# Tuning a nanobody against a DUF6514 family protein

The target, a DUF6514 family protein from Eubacteriales: MQYLYRPNECQMTFQEAGARQVYGIDCYRRDRKDAPPVAQYRDVSIDRGEMDRLADRCNRGQLDPLQLEDVILDAIL

The starting nanobody: QVQLQESGGGLVQPGGSLRLSCAASGSIDSIDAAGWYRQAPGKQREPVAISKDADRERYAEPVKGRFTISRDNAQNKVYLQMNSLKPEDTAVYYCWLLDRREGFFSWGQGTQVTVSS

Structure prediction before any mutation:
Amino acid sequence: MQYLYRPNECQMTFQEAGARQVYGIDCYRRDRKDAPPVAQYRDVSIDRGEMDRLADRCNRGQLDPLQLEDVILDAIL
Amino acid sequence: QVQLQESGGGLVQPGGSLRLSCAASGSIDSIDAAGWYRQAPGKQREPVAISKDADRERYAEPVKGRFTISRDNAQNKVYLQMNSLKPEDTAVYYCWLLDRREGFFSWGQGTQVTVSS
């Protein structure tokens, strides 16, 4: 079964930076694109490029969504 | 929802030390992972330190050996001990935490650290 990873987006307010877009990552089943994501992490980073690159790696590697949290945490440092 | 509050920032001379604290307000059973980011004027935000599960801590190269992340899981607090501070450490420092049950990263509002003669 194949999965599709995509960035997600919402807005947060920071004391020094004001309102900023914050990005996370969603995992969908490719055969059920209309269904809710099977895994979702929100508010991970203010850097859209970081989440885009992470999603690309997850897609190329066909990551199992049960491993998504560990991959996110390892990508931070 | 959990709210985070940083404290312990301020003005310090080069070579000095600061301890940043991050306290969670609201109800949270445990911190599965926590960390610190910083953003200096004119620079991109960068990760500083992360504490994963009980035994895994990692640091950005510029702060290794000088900064130590720690956690008090009973009180839902995260700390960053900053020693041998340098002018290049001047930044706004943000904490975050992850409660694995919720799938949310919670972020603090930031605290200013200024290292200057």

The site combines a target helix, bearing acidic E69 and D74 and hydrophobic I72 and L73, with the nearby I76 and L77 and a strand edge at R42. The nanobody meets it with all three CDRs and part of its framework. Numbering runs sequentially along each chain, not by an antibody scheme.

The structures are predicted, and every verdict on binding is computed from them rather than measured. Each mutant is built on, and compared with, the best nanobody so far, called the template.

## CDR2 and CDR3 across the helix and strand

The R58→F + G103→D + F105→R mutant is predicted to bind less strongly than the template. In the template, R58 forms a salt bridge with the target's D74, while G103 and F105 pair backbones with its R42. The mutant has no reliable pose, but a charge replacing the ring beside the target's V44, I72 and L73 is a plausible liability.

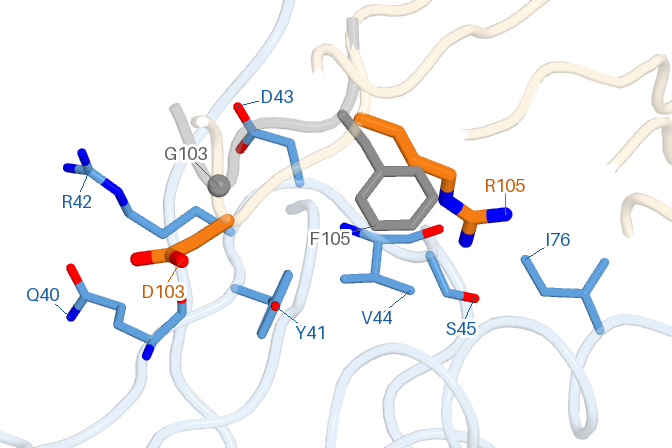
F105→R and G103→D, laid onto the template's pose near target R42, D43 and V44, with old side chains gray, new ones orange and target residues blue. The close-ups each come from a single predicted structure, whose polar contacts are dashed; the description keeps to bonds found in a majority of the models.

With R56→S + R58→A + Y59→T, the modelled interaction is essentially undisturbed. Position 56 makes no lasting contact, and 59 only grazes the target's L77. A58 gives up the salt bridge to target D74 and a hydrogen bond to L77's backbone, so these appear dispensable here. The template stays.

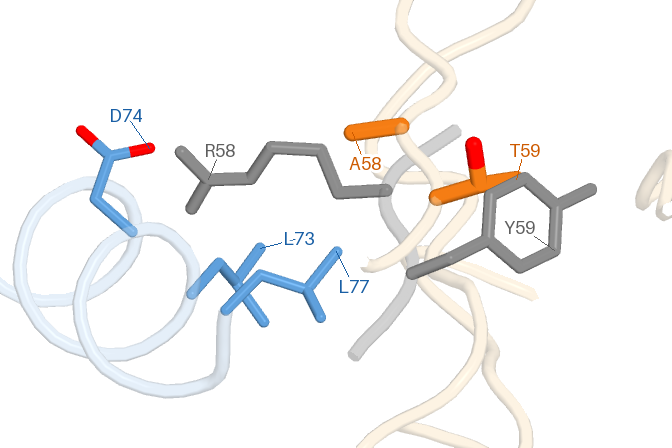
R58→A and Y59→T beside target L73, D74 and L77.

Against the target, A33→W + R100→K + F105→R makes for a worse predicted binder. No dependable pose emerges. Tryptophan may crowd the spot where A33 touches the target's L73, and arginine again replaces a hydrophobic ring. K100 retains the charge that R100 offers target E69, but the effects cannot be separated.

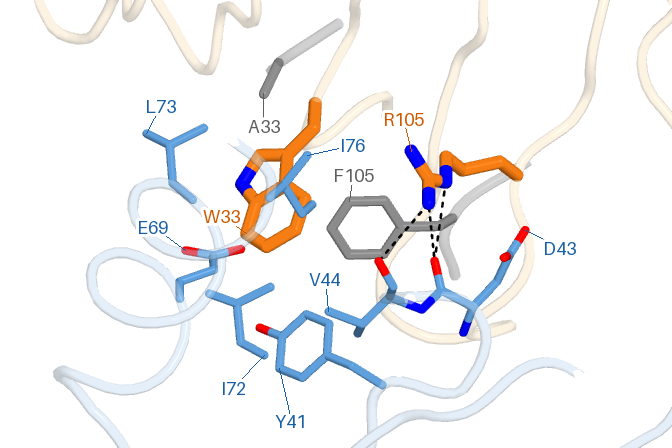
F105→R and A33→W near target V44, I72 and L73.

Introducing I50→L + R58→F + F104→W is a setback for predicted binding. In the template, I50 rests on the target's L73, I76 and L77, and F104 lies against its R42. The new shapes may fit poorly, though without a trustworthy pose the cause remains open.

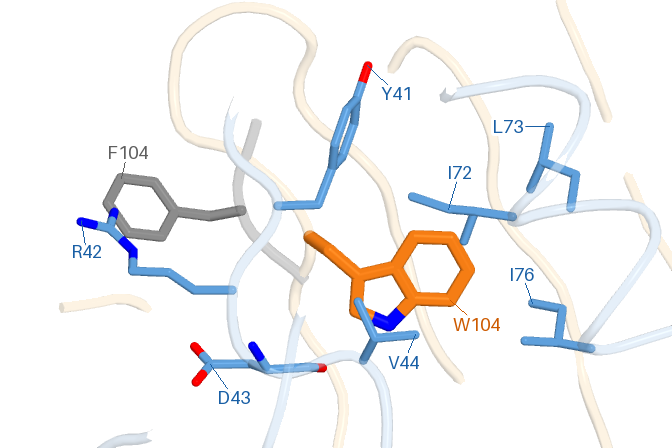
F104→W near target Y41, R42 and D43.

The K52→H + Y59→E + F105→Y mutant is expected to bind more weakly, and its placement is uncertain. Mostly neutral histidine is a poor substitute for K52 in the salt bridge to target D74. Tyrosine also brings a hydroxyl toward the hydrophobic patch under F105, so either could contribute.

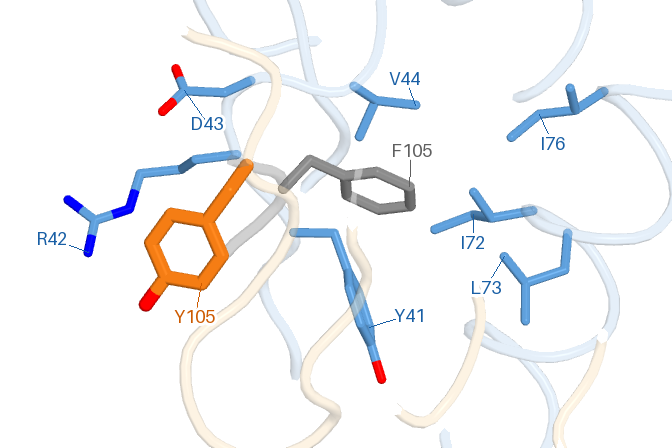
F105→Y, laid onto the template's pose near target V44, I72 and L73.

## CDR2 and the sheet facing L73 to L77

With R58→Y alone, the computed interaction is undermined, leaving no convincing pose. Since the mutant carrying A58 tolerates losing arginine's contacts with target D74 and L77, the likelier problem is accommodating an aromatic ring. Both F58 mutants fit that reading.

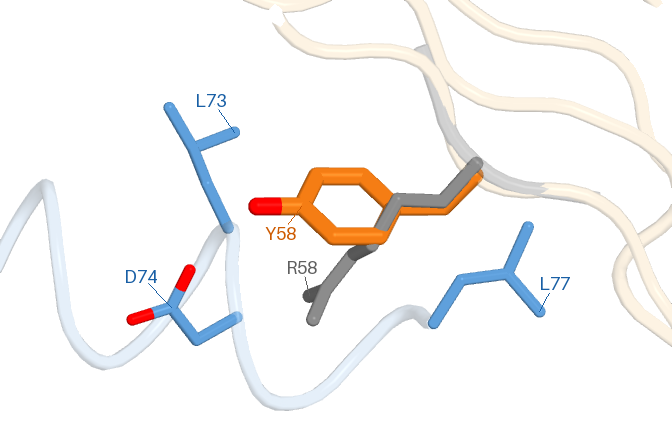
R58→Y, laid onto the template's pose beside target L73, D74 and L77.

The pair W96→K + R100→Y makes for a poorer binder in the prediction. W96 normally covers the target's L73 and I76, and R100 pairs with its E69. The mutant cannot be placed reliably, perhaps because it puts charge on a hydrophobic surface while removing a salt bridge.

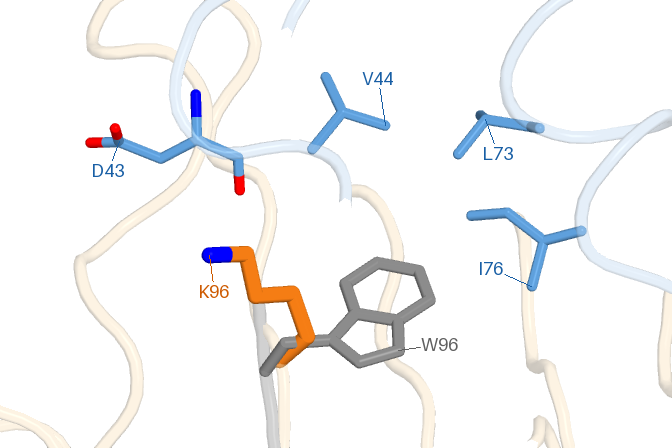
W96→K, laid onto the template's pose near target V44, L73 and I76.

Introduced together, I50→F + K52→F sets predicted binding back. Again no pose is secure. Two rings may be too bulky over the target's L73, and phenylalanine cannot replace K52's charge pairing with target D74.

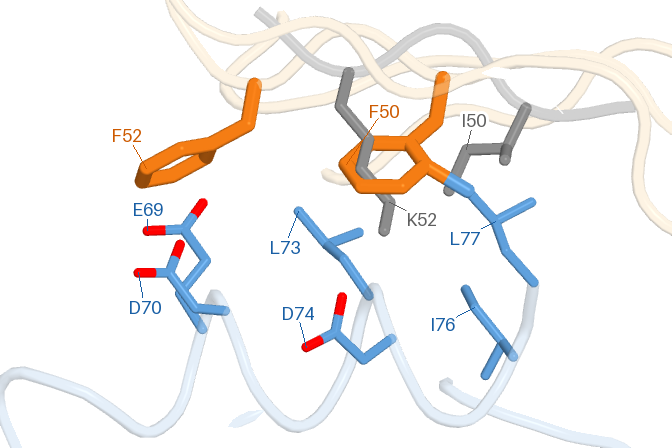
K52→F and I50→F near target D70, L73, D74 and I76.

The I50→V + K52→R mutant is predicted to bind more strongly and becomes the template. V50 loses the target's L73 but keeps I76 and L77. Where lysine reached only target D74, R52 bridges both D70 and D74 while still lying against L73. Its broad guanidinium group plausibly explains the gain, although neither mutation is tested alone.

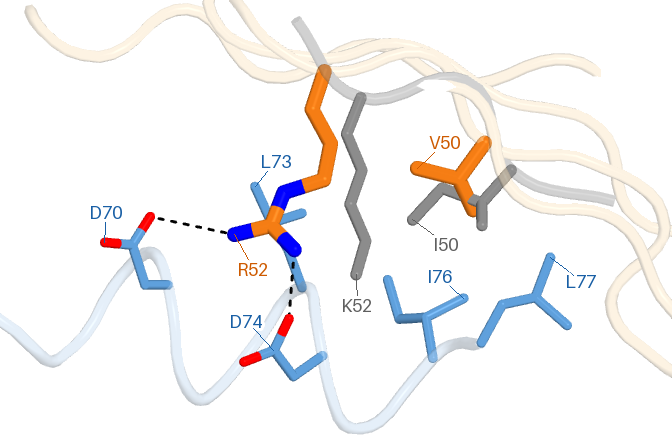
K52→R and I50→V near target D70, D74, I76 and L77.

## CDR3 beside R42 and D43

With V50→I + F104→R + F105→A, the modelled interaction is greatly reinforced, and all three carry forward. The restored I50 touches the same target residues as valine. R104 still lies against the target's R42, despite their like charges, and adds a salt bridge to D43.

A105 sheds the ring's contacts with target D43 and I72 but keeps the backbone bond to R42, while the binder's W96 gains a hydrogen bond to the backbone of target V44. A smaller residue may let CDR3 settle closer, though the credit cannot be divided.

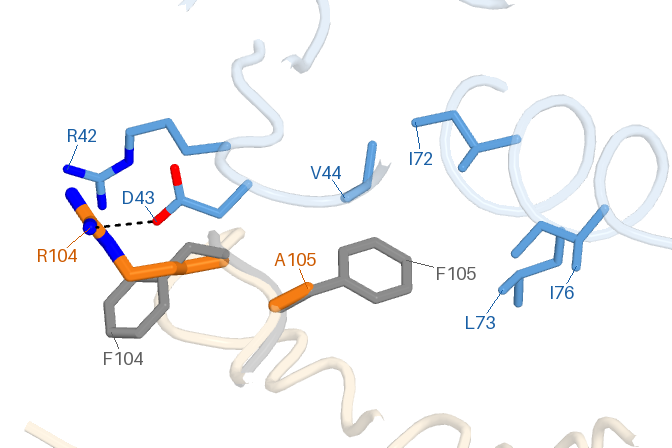
F105→A and F104→R near target R42, D43, V44 and I72.

## The margins of CDR2 and CDR1

The single mutation E57→T makes for a binder of unchanged predicted strength and is not retained. Neither side chain holds a contact with the target, and small shifts elsewhere have no evident net effect.

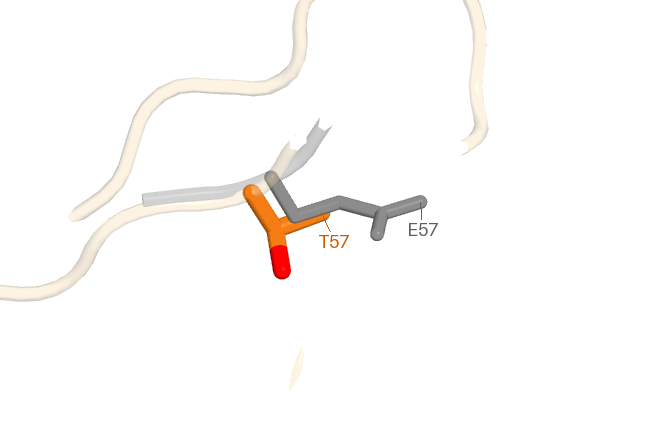
E57→T, with no target residue close enough to show.

Introduced into CDR1, A34→V improves predicted binding and joins the template. Neither residue steadily touches the target. The binder's D32 gains contact with target E69, while A105 and W107 lose contact with V44 and S45, respectively. These shifts do not explain the gain; valine may act through packing inside the nanobody.

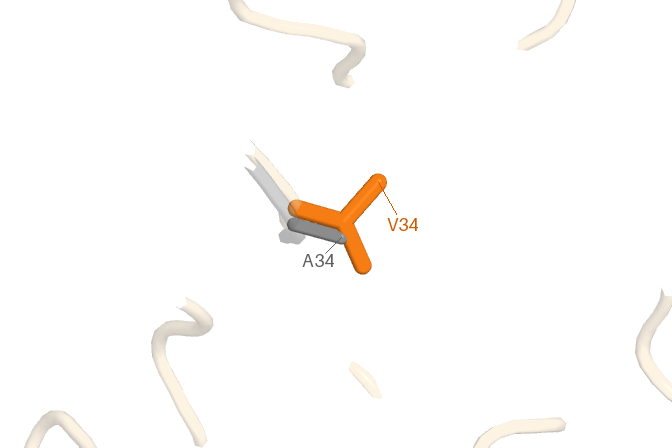
A34→V, with no target residue close enough to show.

## CDR3 and CDR1 around E69 and the strand edge

The R100→T + A105→G mutant is predicted to bind far less strongly. T100 touches the target's E69 but cannot form the salt bridge. G105 keeps the backbone bond to target R42, yet the binder's W96 and L98 lose contact with L73 and E69, respectively. Lost charge pairing and a more flexible loop could both contribute.

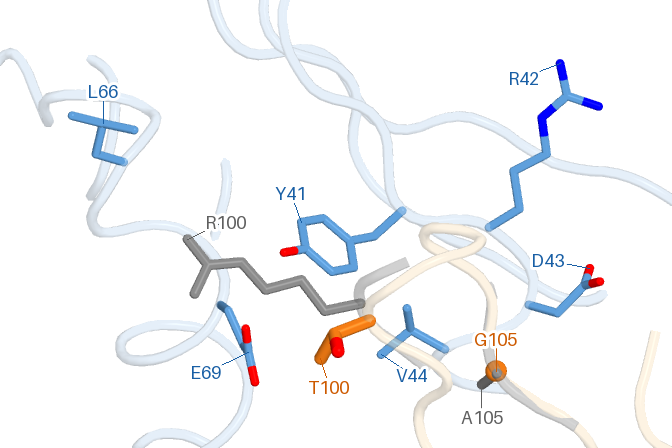
R100→T and A105→G near target R42, V44 and E69.

With D29→A + I31→V + A54→E, the computed interaction holds about level. None of these positions engages the target consistently, before or after, and the template is kept.

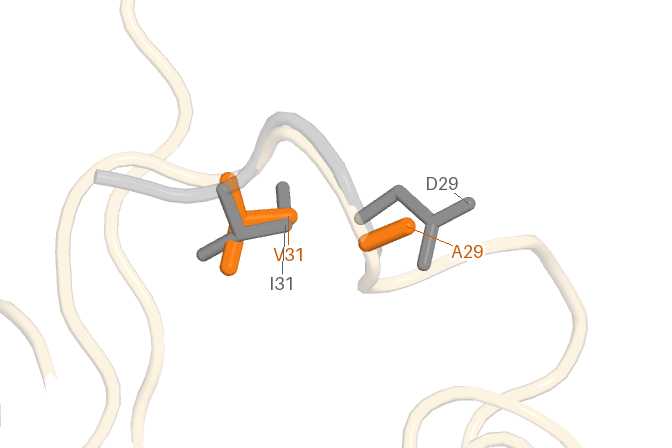
D29→A and I31→V, with no target residue close enough to show.

Against the target, R58→N + A105→F makes for a weaker predicted binder. N58 drops arginine's contacts with target D74 and L77. F105 reaches the target's V44, I72 and L73, but the pose shifts and the binder's A33 leaves L73. Filling this space may displace the nanobody, although the two mutations are not separated.

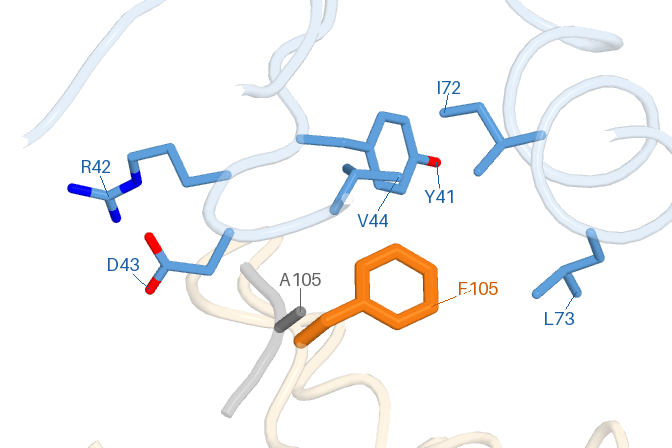
A105→F near target V44, I72 and L73.

Introducing I50→V + G103→S + A105→L is a large setback for predicted binding. V50 keeps the same partners, S103 adds contact with the target's Q40, and L105 with its V44. However, the binder's W96 loses its hydrogen bond to V44's backbone. Extra bulk along the strand edge may disturb the fit, even as it adds contacts.

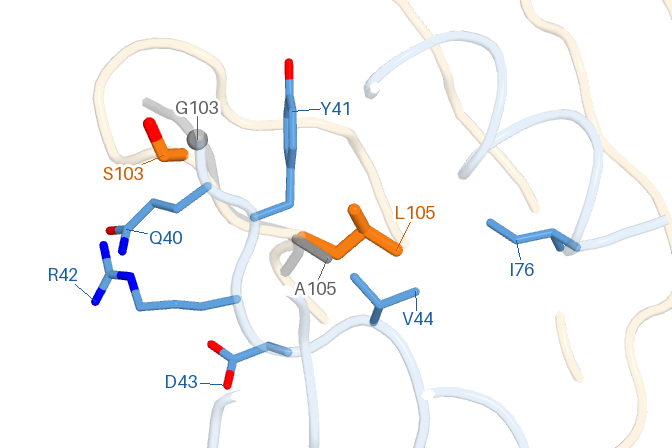
A105→L and G103→S near target Q40, R42 and V44.

The D32→R + R100→N + A105→N mutant is expected to bind much more weakly. R32 turns a like-charge encounter with the target's E69 into a salt bridge, but N100 loses its own bridge to that residue. N105 hydrogen-bonds to the backbone of target R42 and D43, while the binder's W96 loses both V44 and I76. The new bridge apparently cannot offset these losses.

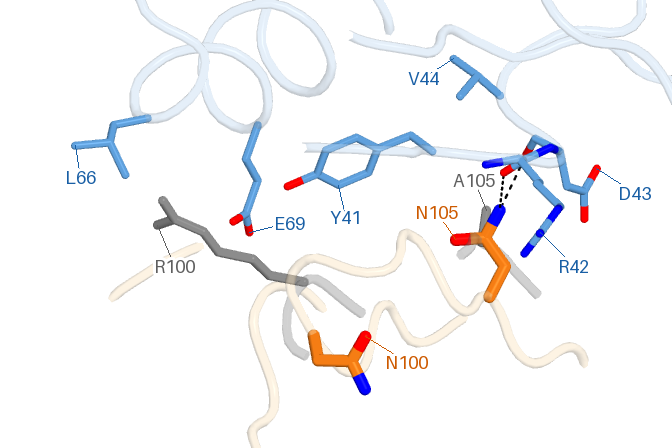
A105→N and R100→N near target R42, D43 and E69.

With I28→L + D29→A + A54→E, the modelled interaction is reinforced, and all three are kept. None makes a lasting target contact, and the binder's D32 merely stops packing against target E69, so the contacts offer no clear explanation. A29 and E54 also appear in the neutral mutant carrying V31, which suggests a role for L28 without isolating it.

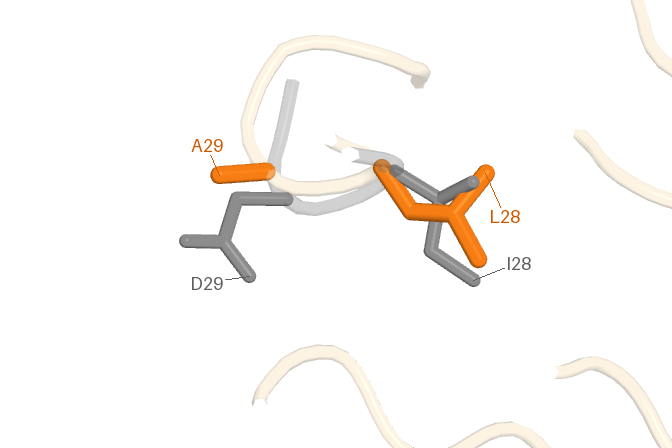
I28→L and D29→A, with no target residue close enough to show.

## The whole interface

This last mutant is the best overall, with a confident modelled interface and far stronger predicted binding than the start. It carries I28→L + D29→A + A34→V + K52→R + A54→E + F104→R + F105→A.

Its sequence: QVQLQESGGGLVQPGGSLRLSCAASGSLASIDAVGWYRQAPGKQREPVAISRDEDRERYAEPVKGRFTISRDNAQNKVYLQMNSLKPEDTAVYYCWLLDRREGRASWGQGTQVTVSS

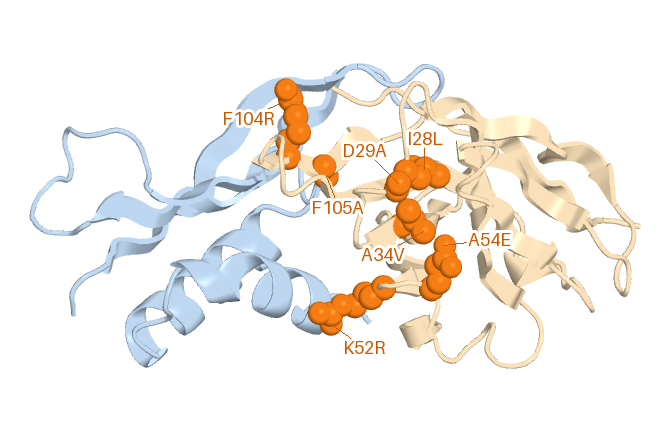
The final complex, with the target pale blue, the binder pale orange and side chains that differ from the start as orange spheres.

The predictions favor positive charge facing the target's acids: R52 for D70 and D74, R100 for E69, and R104 for D43. They favor hydrophobic cover over the target's L73, I76 and L77, supplied by the binder's A33, P47, I50, W96 and L98. Framework residues Y94 and W107 cover the target's F14, though they are never varied.

Along the target's R42, the preferred designs pair backbones through small residues, glycine at 103 and alanine at 105, leaving W96 bonded to the backbone of target V44. An aromatic ring at 58 is disfavored. So, in combination with other mutations, are rings at 50 and 52, charge at 96, loss of charge at 100, and either glycine or a bulkier residue in place of A105.